User: A tryptophan sits on a helix of this site, among lysines and arginines. The target is the molybdate transport system regulatory protein of Hydrogenoanaerobacterium, possibly one domain of it.

Target sequence: MVVIANLSYSLRIRLKKGEPFFGPGVMQLLQHVADTGSLQTAAAQIKMSYSKAWKIIKEAEKGLGFPLMTRRVGGVGGGSSELTEQGKDFMQRYSCFEREVYKTADDLFNKHFGDVLR

Starting binder: NYGFSPEFLAEQEAKNPEAFARFMRRLRRAPRVARSPEDLFRLIDEALASLFAEVDPNEGSVSDWV

Structure prediction before any mutation:
């Protein structure tokens, strides 16, 4: 009998068209933009350069065919960024998909590894 | 101005002063030539793309991070 303490798993679900363009990383970055109103601040919070964060968003938008982020005019402290309605809708769809995949994966993980968990 | 911090701007200028000068000129011109708020944001994005091509030319694929 094999017993493995604290065994768990993780998934990284990325949407693709040939190459991956939207996944947990993009979700994290967009959530920080929504919370802070600034791509520059969002990038700093995850220790990423502004140029890389900007490229990540633009590549995601290219893959989707619609904008995820836009700029607000006249915000406090000068220019700001906000999520588009299409962006928020897509993030919700991805979140629901991810949640349901994990629900199924949890059942399978317990089925195949449950007798070795402690 | 457009949410760019002084530190960010100084960094870009240090990397490539001529590219930065062109970027700043495009930012100043954008509100004067933009046909709409959406057009303004497009012009700013184009200016950023040109700037990053000159100051971060070796930025690789982002697919591993997404």
């Amino acid at each position: 009998m094999v017993v493995i303490a604290n065994l768990s798993y993780s998934l990284r679900i990325r949407l693709k068209k040939g190459e991956p363009f939207f996944g947990p990383g993009v979700m994290q970055l967009l959530q920080h933009v929504a919370d802070t109103g600034s791509l520059q601040t969002a990038a700093a919070q995850i220790k990423m350069s502004y140029s890389k964060a900007w490229k990540i968003i633009k590549e995601a938008e290219k893959g989707l065919g619609f904008p995820l982020m836009t700029r607000r005019v006249g915000g406090v402290g000068g220019g700001s960024s906000e999520l588009t309605e299409q962006g928020k809708d897509f993030m919700q769809r991805y979140s629901c998909f991810e949640r349901e995949v994990y629900k199924t994966a949890d059942d399978l993980f317990n089925k195949h590894f449950g007798d070795v968990l402690r | 101005n457009y949410g760019f911090s002084p530190e960010f701007l100084a960094e870009q200028e240090a990397k490539n002063p001529e590219a930065f000068a062109r970027f700043m000129r495009r930012l100043r011109r954008a509100p004067r030539v933009a046909r709409s708020p959406e057009d303004l944001f497009r012009l700013i994005d184009e200016a950023l793309a040109s700037l990053f091509a000159e100051v971060d030319p070796n930025e690789g694929s982002v697919s591993d991070w997404v």

How does this 66-residue minibinder sit?

Reply: Its third helix lies against that tryptophan, target Trp54, and its tail ends in Trp65 and Val66, near target Gly25. All structures here are predictions, and the outcomes are computed from their interfaces, not measured.

User: The first mutant changes binder Ala49 to Tyr and Gly60 to Phe. Ala49 rests on target Trp54, and Gly60's backbone hydrogen-bonds to target Lys55. What happens?

Reply: The pair is predicted to destabilize the complex, and no reliable pose emerges. Either ring may be too bulky for its spot.

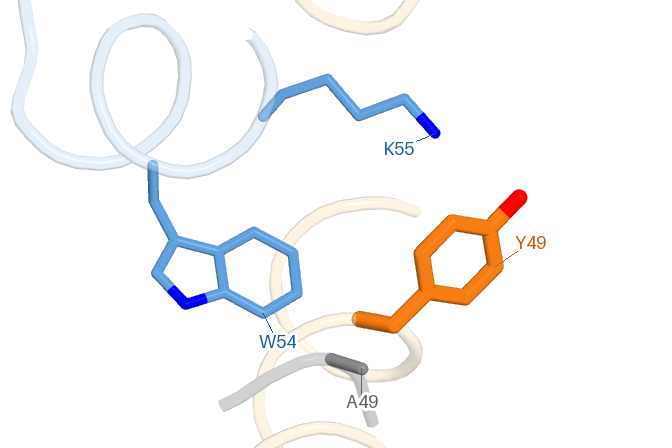
Binder Ala49 to Tyr beside Trp54 and Lys55, with the old side chain gray, the new one orange and target residues blue. The close-ups each come from a single predicted structure, whose polar contacts are dashed; only those that persist from model to model count as bonds in the text.

User: What about Asn1 to Arg, which grazes target Gly78 and Gly79, with Ile44 to Met, which leans on target Arg71?

Reply: They are predicted to be tolerated, without gain. Arg1 finds no lasting partner and Met44 keeps the Arg71 contact. The starting binder remains the working design.

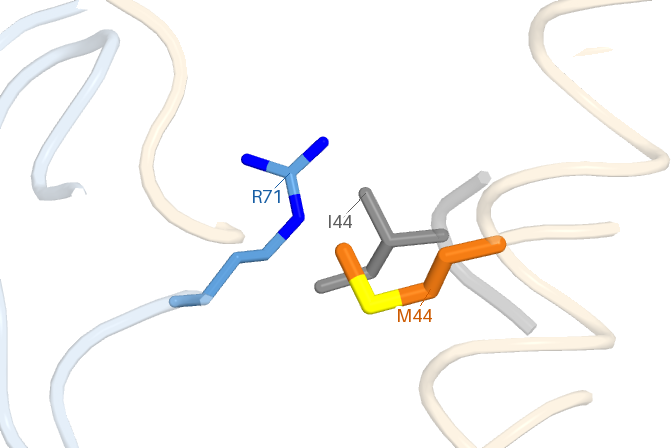
Ile44 to Met beside target Arg71.

User: Leu48 to Phe and Ser63 to Glu? Leu48 touches target Trp54, and Ser63's backbone bonds to target Arg14.

Reply: This mutant is computed to be unfavorable. Both contacts survive, but Glu63 lies near target Glu19, so charge repulsion may contribute.

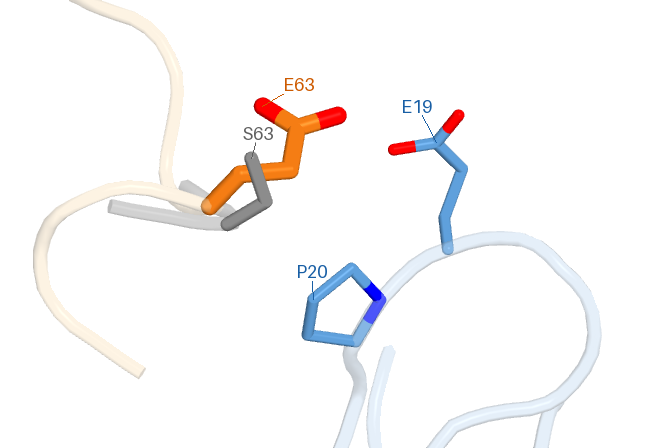
Ser63 to Glu near target Glu19 and Pro20.

User: Suppose Ile44 to Met comes with Val62 to Leu, where the valine nestles against target Lys55, Ile56 and Glu59.

Reply: The prediction is essentially unchanged, so neither is kept. Met44 still meets Arg71, and Leu62 trades target Glu59 for Lys52, apparently an even exchange.

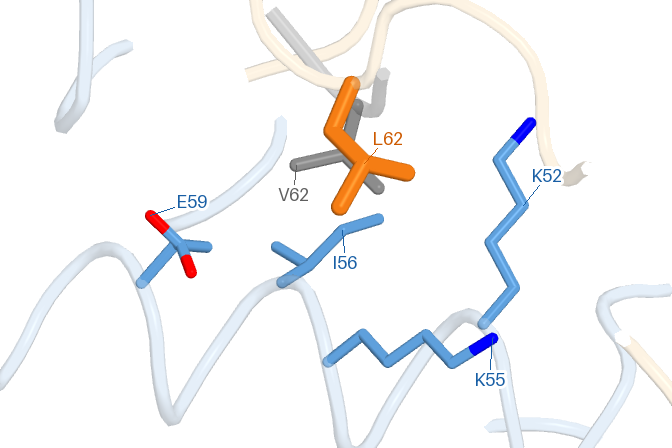
Val62 to Leu among target Lys52, Lys55, Ile56 and Glu59.

User: And Val62 to Asn, with Pro37 to Asn? That proline, in the third helix, has no steady partner.

Reply: These are predicted to stabilize the complex, and both enter the working design. Asn37 reaches target Val73. Asn62 only brushes target Lys52, but binder Asp64 gains a backbone bond to target Arg12 and a salt bridge with Arg14. The tail may settle better, though neither edit can be credited alone.

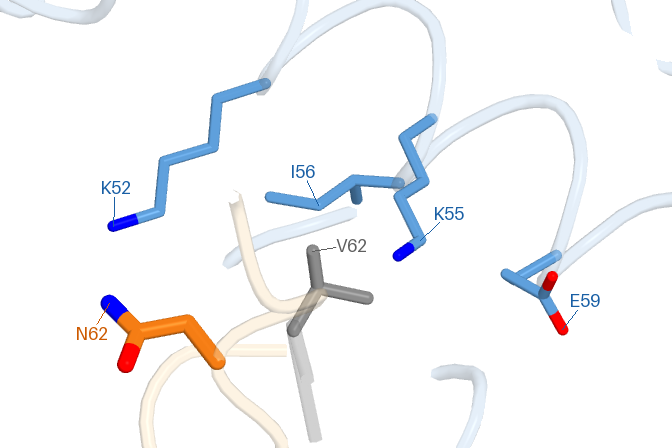
Val62 to Asn with target Lys52, Lys55, Ile56 and Glu59.

User: Asp45 touches target Trp54 and pairs with Lys58 and Arg71, while Ser61 skims target Ile56 and Glu59. How do Asp45 to Ile and Ser61 to Phe fare?

Reply: They are predicted to be severely damaging, leaving the pose uncertain. Isoleucine cannot form those salt bridges, a plausible cause, although Phe61 may also crowd the tail.

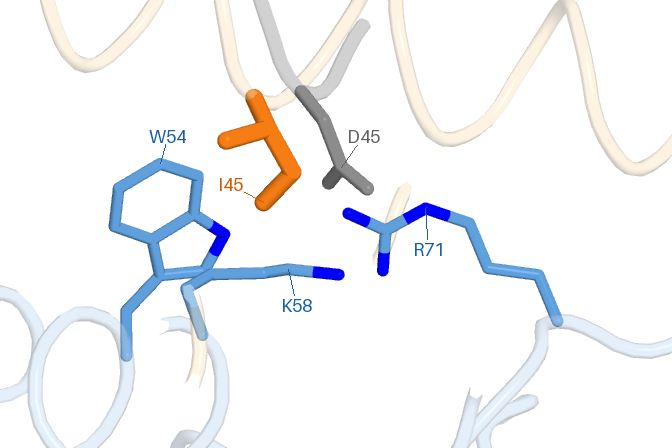
Asp45 to Ile, laid onto the earlier design's pose, with target Trp54, Lys58 and Arg71.

User: Then Asp45 to Glu, plus Asn37 to Leu at the contact with target Val73?

Reply: That is computed to be unfavorable. Glu45 retains both salt bridges and hydrogen-bonds to Trp54, while Leu37 loses Val73. The lost contact or the longer acid could be responsible.

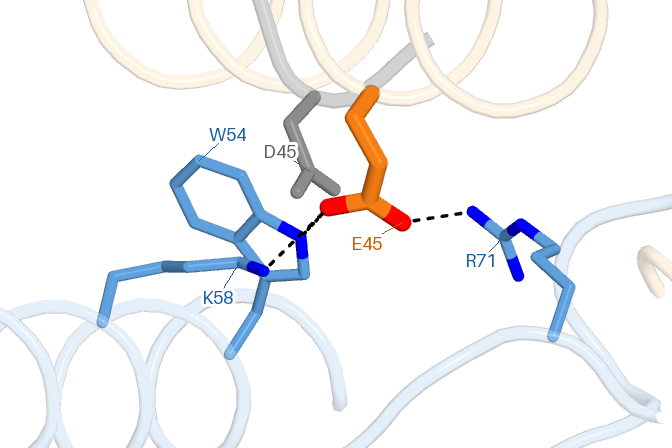
Asp45 to Glu among target Trp54, Lys58 and Arg71.

User: What of Leu48 to Trp, against target Trp54, and Ser61 to Ala, at its light contact with target Ile56 and Glu59?

Reply: The mutant is predicted to destabilize the complex sharply. Trp48 still touches Trp54, Ala61 grazes target Glu59, and binder Ser5 loses a hydrogen bond to target Gln40. These small shifts hardly explain it, but both mutants with a ring at 48 suffer, hinting at limited room.

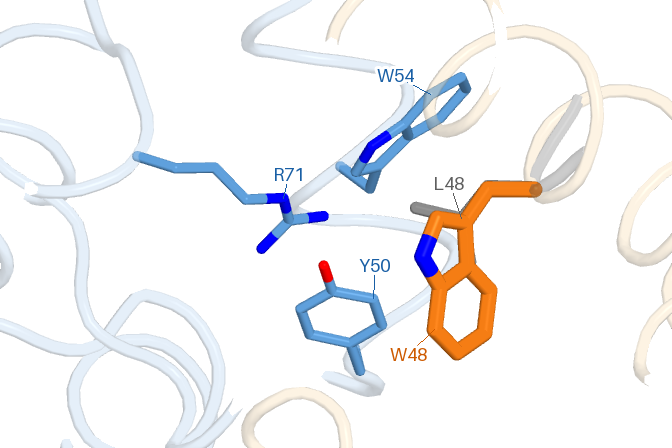
Leu48 to Trp near target Tyr50, Trp54 and Arg71.

User: Ala49 to Val and Phe52 to Ile? Both touch target Trp54, and Phe52 also covers Tyr50 and Ser51.

Reply: They are computed to be highly unfavorable, with no dependable pose. Beta-branched side chains suit helices less well, and isoleucine probably cannot replace the ring's broad face.

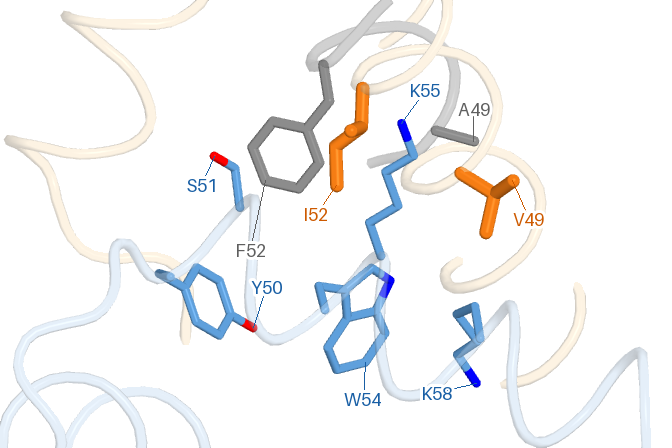
Phe52 to Ile and Ala49 to Val beside target Tyr50, Ser51, Trp54, Lys55 and Lys58.

User: Phe41 lies on target Arg71, and Asp56 hydrogen-bonds to target Ser51. What comes of Phe41 to Asp and Asp56 to Glu?

Reply: They are predicted to be advantageous and are carried forward. Asp41 forms a salt bridge with Arg71 and bonds to its backbone, while Glu56 keeps the Ser51 bond and adds packing. An acid complements arginine, which may explain the gain, though the edits are not separated.

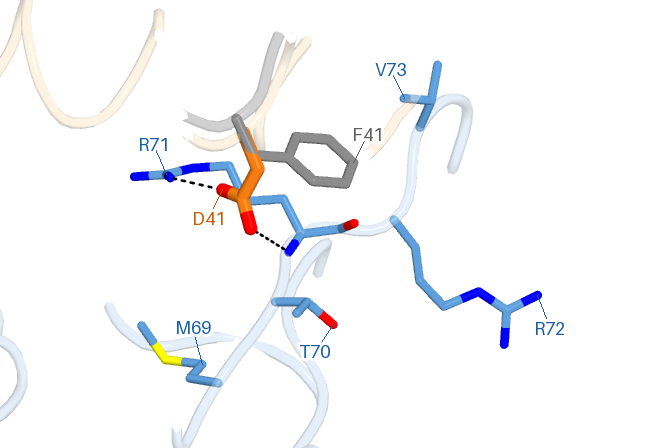
Phe41 to Asp along target Met69, Thr70, Arg71, Arg72 and Val73.

User: Now Glu56 to Ser, at that Ser51 contact, with Pro31 to Arg, which has no regular partner in the second helix?

Reply: This mutant is predicted to stabilize the complex and becomes the working design. Arg31 makes no steady contact either. Ser56 has a backbone bond to target Lys55, and binder Glu59 now bonds to target Ser49 and Ser51. Perhaps the smaller residue makes way for Glu59, or Arg31 helps indirectly.

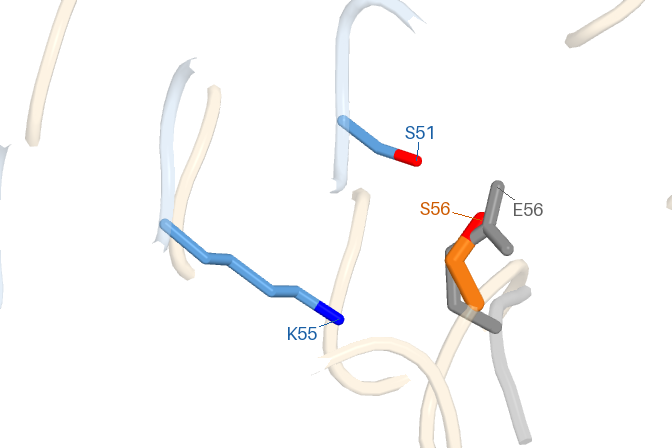
Glu56 to Ser near target Ser51 and Lys55.

User: How about Phe8 to Tyr and Val66 to Ile? Phe8 touches target Tyr50, and Val66 fits against target Arg14, Pro20, Phe21 and Val26.

Reply: They are predicted to be damaging. Tyr8 adds target Gln40. Ile66 keeps the backbone bonds to target Gly23, Gly25 and Val26 but packs only against Phe21 and Phe22. Either the added hydroxyl or the shifted packing might be the cost.

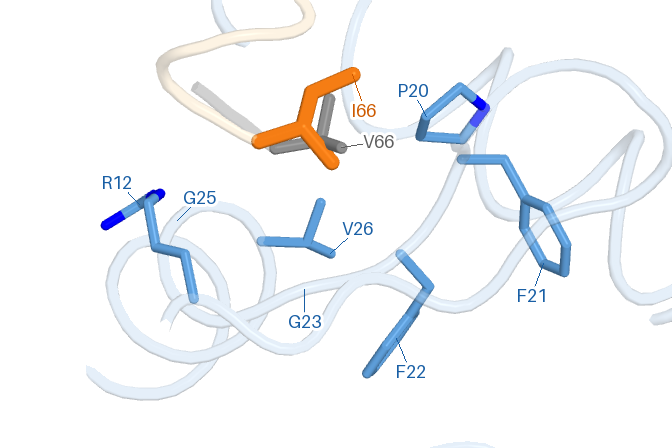
Val66 to Ile among target Arg12, Pro20, Phe21, Phe22, Gly23, Gly25 and Val26.

User: Asp41 to Leu, where it grips target Thr70 and Arg71, and Gly60 to Leu, which now just brushes target Lys52 and Lys55?

Reply: The pair is computed to be strongly unfavorable. Leu41 touches Arg71 without the salt bridge or backbone bond, and binder Asn37 loses its own bond to that backbone. Leu60 merely grazes Lys52. Losing the polar network probably matters.

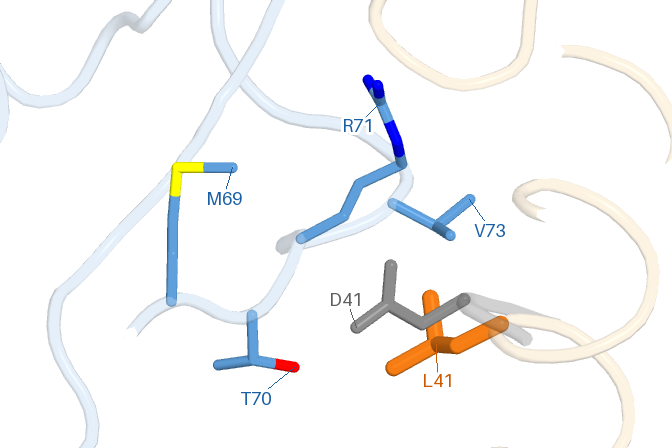
Asp41 to Leu beside target Met69, Thr70, Arg71 and Val73.

User: And Asp41 to Glu, with Ser56 to Leu at the backbone bond to target Lys55?

Reply: These are predicted to destabilize the complex greatly. Glu41 bonds to Arg71's backbone but forms no salt bridge, and Asn37's bond disappears again. Leu56 loses Lys55. Side-chain length may matter at 41 as well as charge, though Leu56 could share the blame.

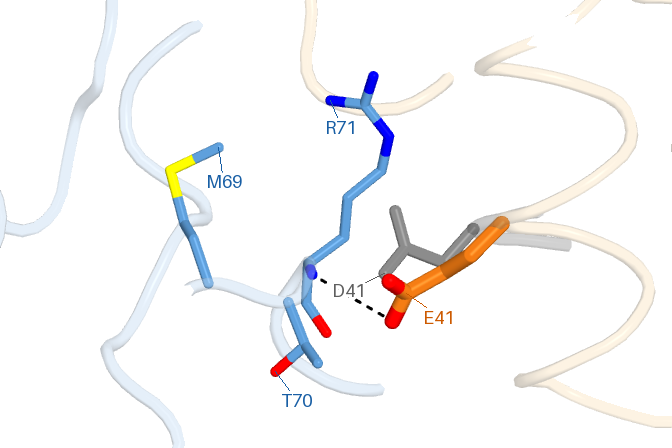
Asp41 to Glu beside target Met69, Thr70 and Arg71.

User: Phe52 to Tyr and Glu59 to Met? The ring spans target Tyr50, Ser51, Trp54 and Lys55, and the acid bonds to target Ser49, Ser51 and Lys55.

Reply: They are predicted to be very damaging. Tyr52 loses Tyr50, binder Ala49 leaves Trp54, and Met59 holds nothing steadily. Methionine likely cannot replace the acid's hydrogen bonds, and the hydroxyl may displace the ring.

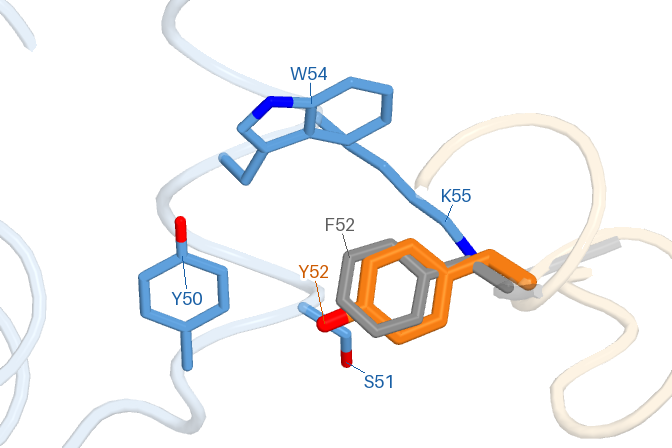
Phe52 to Tyr against target Tyr50, Ser51, Trp54 and Lys55.

User: What about Glu59 to Asp, at those serines, with Val66 to Ile in the tail's pocket?

Reply: They are predicted to be tolerated, with no real change, and are not adopted. Asp59 keeps both serine bonds, so either acid seems to serve. Ile66 packs against target Pro20 and Phe21, suggesting that Tyr8 may have caused the earlier setback.

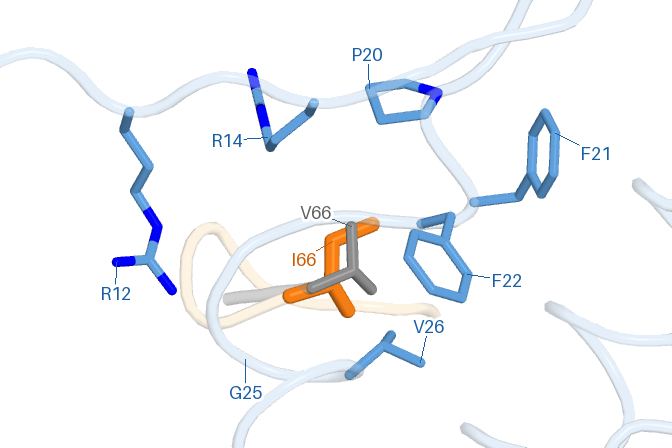
Val66 to Ile with target Arg12, Arg14, Pro20, Phe21, Phe22, Gly25 and Val26.

User: Which design is best overall?

Reply: The one carrying Pro31 to Arg, Pro37 to Asn, Phe41 to Asp, Asp56 to Ser and Val62 to Asn. It is predicted to be far more favorable than the start, with a confidently modelled interface.

Final binder: NYGFSPEFLAEQEAKNPEAFARFMRRLRRARRVARSNEDLDRLIDEALASLFAEVSPNEGSNSDWV

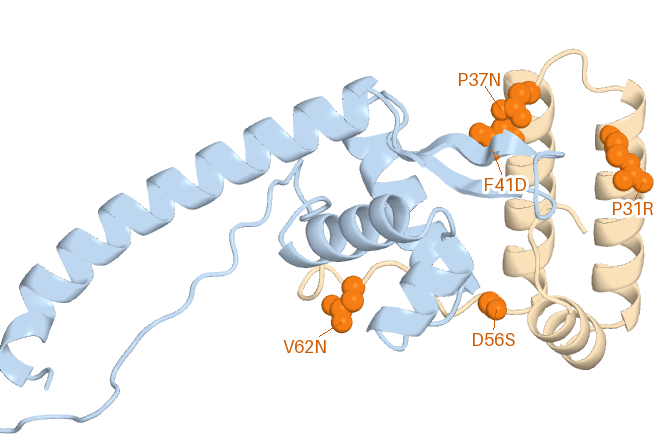
The final complex, target pale blue and binder pale orange, with side chains that differ from the start as orange spheres.

User: What does this target want from a binder?

Reply: The edits came in pairs, so single-position preferences are inferences. The predictions favor short acids at binder 41 and 45, facing target Arg71 and Lys58, with Asn37 bonding to the strand backbone. Around target Trp54, they favor the nonpolar trio Leu48, Ala49 and Phe52.

In the tail, they favor serine at 56, an acid at 59 for target Ser49 and Ser51, and Asp64 for target Arg14. Trp65, never varied, packs against target Ile46, Met48 and Ile56, while valine or perhaps isoleucine at 66 bonds through its backbone to target Gly23, Gly25 and Val26.

They disfavor extra bulk at 48, 49 and 60, replacing Phe52, swapping the acids at 41, 45 or 59 for hydrophobic residues, and placing an acid beside target Glu19.